Antibody variants against a Fibrobacter transcriptional regulator

The starting design is an antibody Fv set against helices and adjoining loops of a y4mF family transcriptional regulator from Fibrobacter. All structures and outcomes here are computed predictions, untested by experiment.

Target sequence: MEEIGKQIAERRKKKGLSQQDLAEMSGISPRTINSVEQGKANPSINVLNKMVRPLGFVVTLSERVRHE

Starting design: VH: EVQLVESGGGLVKPGGSLRLSCAASGFTFSEHVMHWVRQTPEKRLEWVATINVDGLEKYFPDSVKGRFTISRDNAKNSLYLQMNSLRAEDTAVYYCAREPGSLISPALIPITVWGQGTTVTVSS VL: DIVMTQTPLSLSVTPGQPASISCKSSQRLPEYDGHISLNWYLQKPGQSPQLLIYYVDQRFSGVPDRFSGSGSGTDFTLKISRVEAEDVGVYYCMQIAQLPITFGGGTKVEIK

The predicted pose of the binder on its target:
């Protein structure tokens, strides 16, 4: 969750959006967005998808690859 | 809470000028891209102008380019549209419109908040 | 300029029945960051437009799930699965994939 939260915060800032702006676009509260971005929340997959779709992300599964 | 209130509409003769104002409240005005959008008597929606957060980037369709200018005063939370050389086809309700973020980008929703509109009538 | 063409121009619907509105662009709308910036607005009688759907198929906050969007390329559709009295108004599609921002001509939805 900490890695995903960091990616969300970075993409949101790159698009010039505040957490409040993302809340308005996604229907997820600013408090929840902040908690997810800080790595302190464990949201459902549905909540995570709603939060990240305005940012151009989708939640998917990837096959594992060798670590480098 | 979030509000955009337009003013300055009225009746003007062809070739005349008019200045519209938009007062913003309930959000950090200086962090948002702003637009003017108009609605004709036939109920068509037409984009009129866009301005970035610092006021240095301004965009217009060919139909108003050279006649209209957009400006903002971030200290007063105000957006302006200066309309010159008005024509009958400029008759419309003019909406002040807020984009959700600080960047002009096709990857963002361009308009999430609309004002109530101010009516401009260009008639002899 | 990208011309957006909506059909039908008006639609009279029995409450509880589905409705479908088409929006066609004069050229393919490009994709940015995995999204096509094709959006849908509703203007209820006496009100300003309000956002319903953004990025083709994403419901804006507070929009009922009876509204859905779909499409790609040049062909886009807004569907209302069960029309309610509060859904009356004029529906507009809009693109900002390319300046100038352009809107469809509108589709008036009425209850019969």

Binder residues carry H: for the heavy chain or L: for the light chain, and target residues have no prefix. Numbering is sequential along each chain.

Target Met25 is surrounded by H:Pro100, H:Ile109, L:Tyr54 and L:Phe60, while L:Tyr54 and L:Tyr55 rest against Pro54. Salt bridges join H:Arg98 to Glu24 and L:Asp33 to Lys15, and H:Ser102 hydrogen-bonds to the Gly16 backbone. This design is the first lead, and each candidate is built on the current lead and compared with it.

Is the candidate with L:glutamine 58 to leucine and L:serine 61 to methionine predicted to improve on the start?

Result: Yes, a large improvement, and it becomes the lead. In CDR-L2, L:Leu58 lies against Arg53 as the glutamine does, and L:Met61 settles against Glu24 and Gly27, which the serine only grazes. Elsewhere, L:Asp33 gains a salt bridge to Lys14 and L:His35 engages Pro54. Nonpolar packing may help, but neither mutation is tested alone.

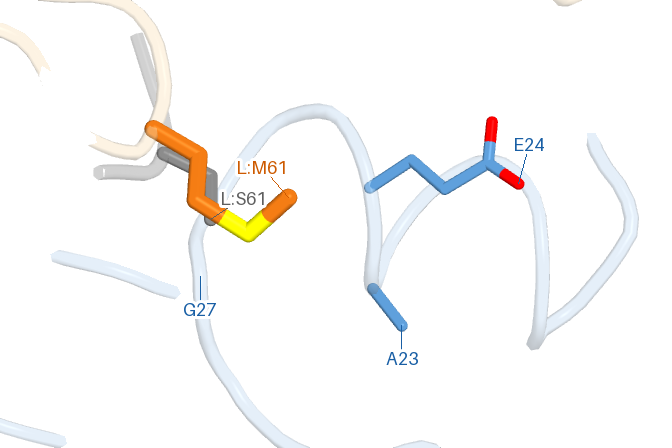
L:serine 61 to methionine near Glu24 and Gly27, with the old side chain gray, the new one orange and target residues blue. Dashes in these pictures mark polar contacts in a single prediction; the discussion ignores those that don't recur across predictions.

What happens to binding when the binder carries L:histidine 35 to leucine?

Result: Predicted binding improves, and the leucine is kept. This CDR-L1 position gives up hydrogen bonds to the backbone of Arg53, Pro54 and Gly56 but still touches Gly56, while L:Leu58 now reaches Pro54. An aliphatic side chain may fit here better than a polar ring.

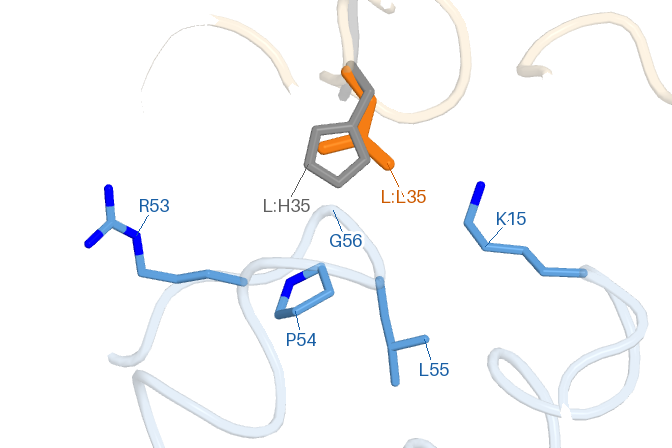
L:histidine 35 to leucine beside target Arg53, Pro54 and Gly56.

Is binding gained or reduced with H:leucine 103 to phenylalanine and H:isoleucine 109 to valine?

Result: Neither; predicted binding is about the same, and the lead stays. In CDR-H3, H:Phe103 extends contact from Gly16 to Lys14 and Lys15, while the shorter H:Val109 keeps Met25 but loses Leu17. Lys15 gains a hydrogen bond to the H:Ala107 backbone and loses its salt bridge with L:Asp33. Gains and losses may cancel.

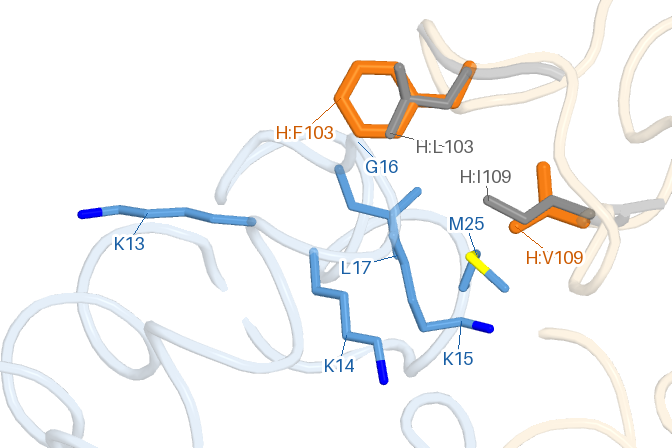
H:leucine 103 to phenylalanine and H:isoleucine 109 to valine, with target Lys14 through Leu17 and Met25.

Are L:leucine 35 to tyrosine, L:aspartate 57 to tryptophan and L:leucine 58 to glutamine together predicted to improve on the current lead?

Result: No, a large step backward. In the lead, L:Leu35 touches Gly56, L:Asp57 forms a salt bridge with Arg53, and L:Leu58 covers Arg53 and Pro54. The candidate cannot be placed reliably, so its contacts are unknown. Losing the charge pair or adding bulky rings could be responsible.

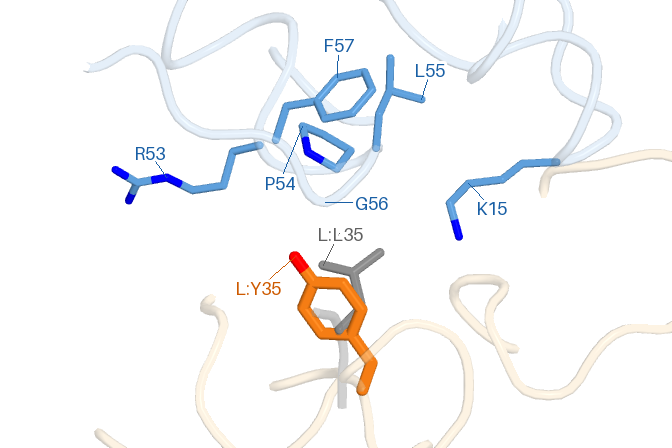
L:leucine 35 to tyrosine near target Lys15, Pro54 and Gly56.

How does binding respond to H:glycine 101 to tyrosine?

Result: Predicted binding deteriorates sharply, so the glycine stays. It only brushes Gly16, Leu17 and Asp21, yet with tyrosine no dependable arrangement emerges. The loop may need glycine's backbone freedom, or may lack room for a side chain.

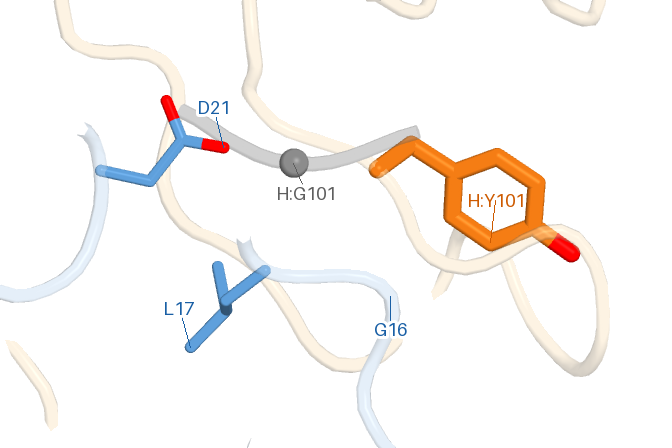
H:glycine 101 to tyrosine beside target Gly16, Leu17 and Asp21.

Is binding gained or reduced with H:glutamate 99 to glutamine, L:aspartate 33 to glutamate and L:methionine 61 to serine?

Result: Gained, by prediction, and all three carry forward. L:Glu33 retains the Arg11 contact and Lys14 salt bridge and now lies along Lys14, but loses the bridge to Lys15. L:Ser61 gives up methionine's packing against Glu24. Neither H:Glu99 nor H:Gln99 steadily touches the target, though the nearby H:Gly101 backbone gains a hydrogen bond to Asp21. No single mutation can take the credit.

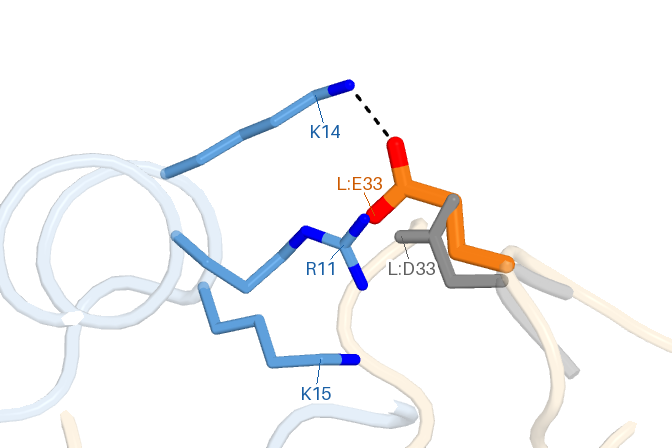
L:aspartate 33 to glutamate with target Arg11, Lys14 and Lys15.

Is L:leucine 35 to phenylalanine predicted to improve on the current lead?

Result: No, a large step backward. The ring adds Pro54 to the leucine's contacts with Leu55 and Gly56, and L:Glu33 gains a salt bridge to Lys15, but L:Leu58 loses Pro54. A ring may crowd this spot, which would also fit the histidine and tyrosine results.

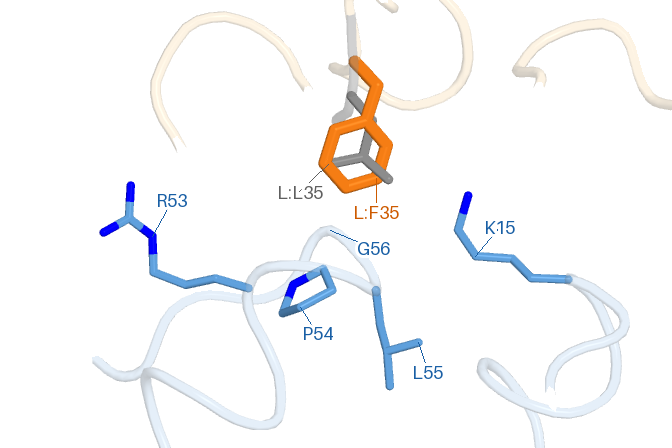
L:leucine 35 to phenylalanine beside target Pro54, Leu55 and Gly56.

What happens to binding with H:leucine 103 to lysine, L:leucine 58 to isoleucine and L:isoleucine 96 to glycine?

Result: Predicted binding improves, making this the lead. H:Lys103 keeps the leucine's contacts with Lys15 and Gly16 and adds a hydrogen bond to the Lys14 backbone. A positive charge plausibly suits the exposed carbonyls at this helix end. L:Ile58 holds Arg53 but not Pro54, and neither L:Ile96 nor L:Gly96 makes lasting contact. Their separate contributions are unresolved.

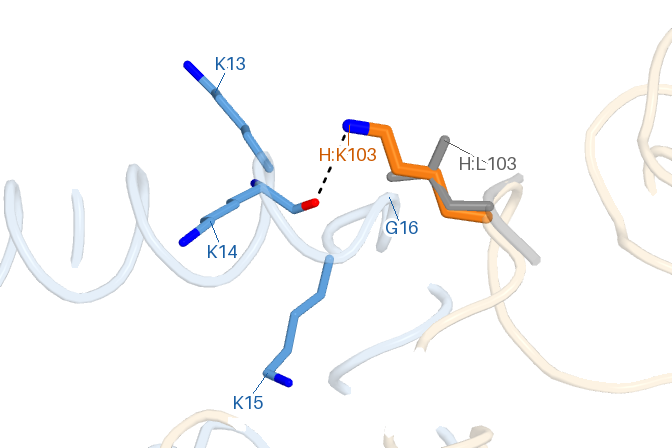
H:leucine 103 to lysine with target Lys14, Lys15 and Gly16.

Is binding gained or reduced with H:glycine 101 to asparagine and L:tyrosine 54 to tryptophan?

Result: Greatly reduced, by prediction, and neither is kept. In the lead, the H:Gly101 backbone bonds to Asp21, while the framework residue L:Tyr54 bonds to the Met25 backbone and rests against Met25 and Pro54. The candidate has no trustworthy placement. Tryptophan lacks tyrosine's hydroxyl and asparagine may strain the loop, so either could be at fault.

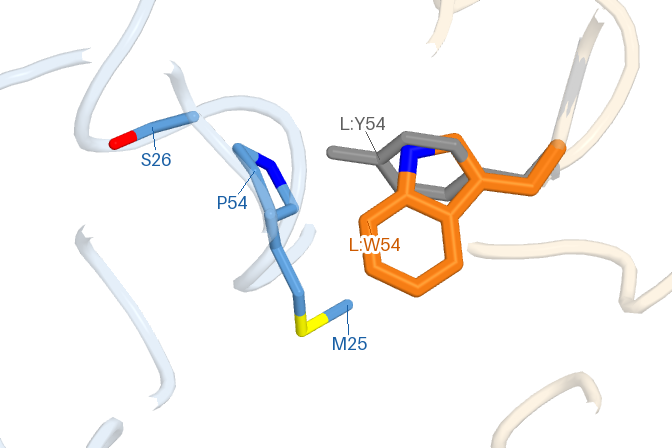
L:tyrosine 54 to tryptophan, laid onto the earlier design's pose, near target Met25, Ser26 and Pro54.

Is L:serine 61 to leucine predicted to be an improvement?

Result: No, roughly equal, and the serine stays. Its hydrogen bond to the Gly27 backbone gives way to glancing contact with Glu24 and Gly27, suggesting a tolerant position at the rim.

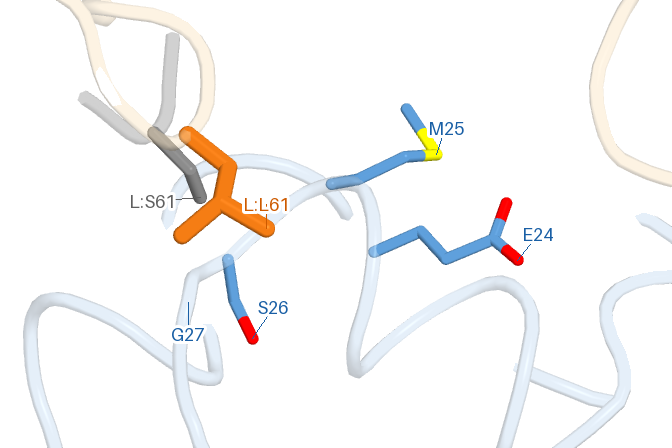
L:serine 61 to leucine near target Glu24 and Gly27.

What happens to binding when the binder carries H:lysine 103 to tyrosine and L:leucine 35 to glutamate?

Result: Predicted binding deteriorates, and the lead stands. H:Tyr103 still meets Lys15 and Gly16 but loses the bond to Lys14. L:Glu35 bonds to the Gly56 backbone but loses the leucine's contact with Pro54. The cost may lie in removing the amine, placing a charge on a nonpolar patch, or both.

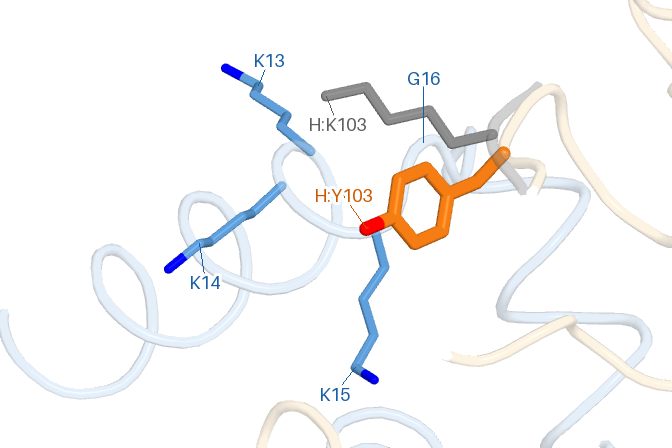
H:lysine 103 to tyrosine with target Lys14, Lys15 and Gly16.

Is binding gained or reduced with H:proline 100 to isoleucine, H:lysine 103 to glycine and L:isoleucine 58 to asparagine?

Result: Reduced, by prediction, so none is kept. H:Ile100 adds Glu24 to the proline's contacts with Asp21 and Met25. H:Gly103 loses the Lys14 bond and scarcely reaches Lys15 and Gly16, while L:Asn58 trades packing against Arg53 for a hydrogen bond. The bonds from H:Gly101 to Asp21 and H:Thr112 to Glu24 also disappear, perhaps because CDR-H3 shifts without its rigid proline.

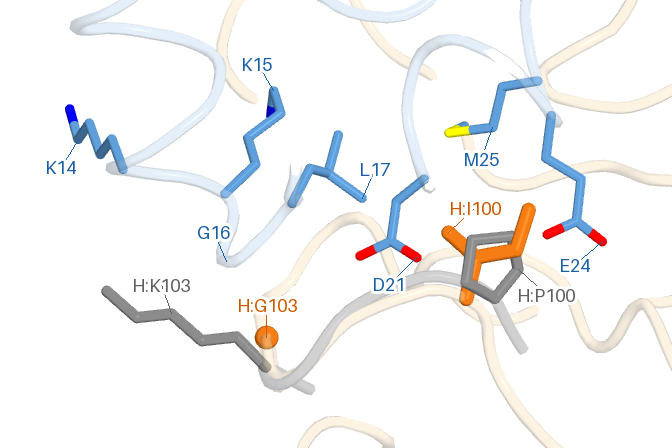
H:proline 100 to isoleucine and H:lysine 103 to glycine, with target Lys14, Gly16, Asp21, Glu24 and Met25.

Is the candidate with H:histidine 32 to lysine, L:tyrosine 55 to valine and L:isoleucine 58 to aspartate predicted to improve on the current lead?

Result: No, a large step backward. H:Lys32 forms a salt bridge with Asp21, which the histidine hardly reaches, and L:Asp58 replaces packing against Arg53 with another. L:Val55, however, loses the tyrosine's contact with Pro54. Charged groups must shed water to pair, so these bridges may not repay the lost nonpolar contact.

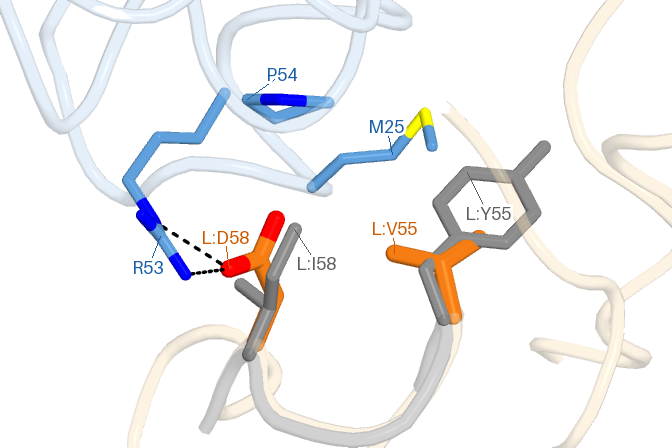
L:isoleucine 58 to aspartate and L:tyrosine 55 to valine, with target Met25, Arg53 and Pro54.

How does binding respond to H:valine 113 to histidine and L:aspartate 57 to glutamate?

Result: Predicted binding stays about level, and the lead is unchanged. H:His113 hydrogen-bonds to Glu24, which the valine only skims. L:Glu57 keeps the salt bridge with Arg53 but loses the backbone hydrogen bond to it. Either acid seems able to serve here.

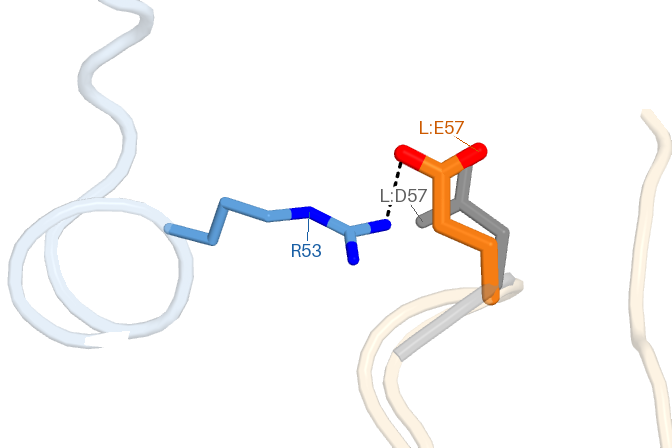
L:aspartate 57 to glutamate beside target Arg53.

Is binding gained or reduced with L:tyrosine 32 to glutamate?

Result: Neither; predicted binding is essentially unchanged, and the tyrosine stays. It only grazes Lys14, and the glutamate finds no steady partner, although L:Glu33 gains contact with Arg11. Merely placing an acid near a lysine appears to add little.

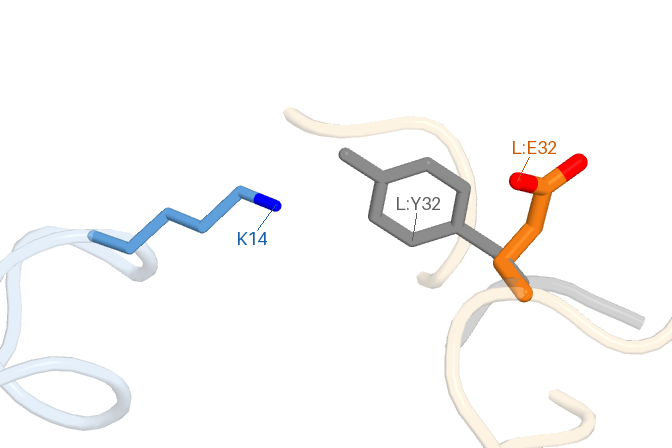
L:tyrosine 32 to glutamate near target Lys14.

The best design overall is the candidate that introduces H:Lys103, L:Ile58 and L:Gly96, and it also inherits H:Gln99, L:Glu33 and L:Leu35. It is predicted to bind far better than the start, with a confidently modelled interface.

Final design: VH: EVQLVESGGGLVKPGGSLRLSCAASGFTFSEHVMHWVRQTPEKRLEWVATINVDGLEKYFPDSVKGRFTISRDNAKNSLYLQMNSLRAEDTAVYYCARQPGSKISPALIPITVWGQGTTVTVSS VL: DIVMTQTPLSLSVTPGQPASISCKSSQRLPEYEGLISLNWYLQKPGQSPQLLIYYVDIRFSGVPDRFSGSGSGTDFTLKISRVEAEDVGVYYCMQGAQLPITFGGGTKVEIK

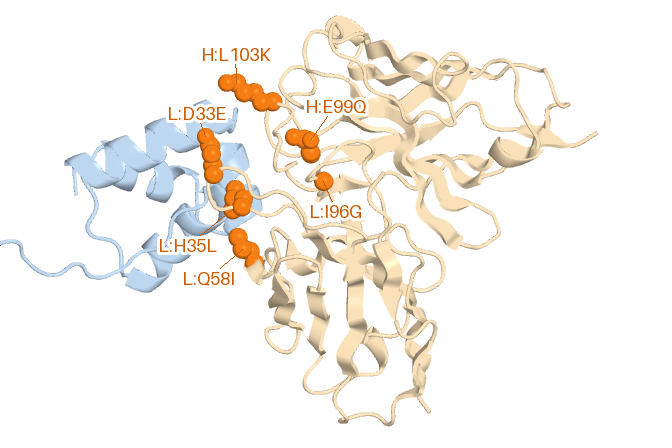
The whole final complex, with the target pale blue, the binder pale orange and side chains that differ from the start as orange spheres.

What does this target want from a binder? The predictions favor a nonpolar core over Met25 and Pro54, supplied by H:Pro100, H:Ile109, L:Tyr54 and L:Tyr55. Beside it they favor aliphatic side chains: leucine at L:35 against Gly56 and, judging from combined mutations, leucine or isoleucine at L:58 against Arg53. Polar contacts surround this core, with H:Arg98 facing Glu24, acids at L:33 and L:57 facing Lys14 and Arg53, and H:Ser102 and H:Lys103 bonding to the target backbone at Gly16 and Lys14.

The predictions also favor keeping glycine at H:101 and avoiding rings at L:35. Less directly, they argue against polar residues at L:58 and against replacing the core tyrosines. Positions L:32 and L:61 appear tolerant, and a new hydrogen bond or salt bridge does not by itself signal a better design.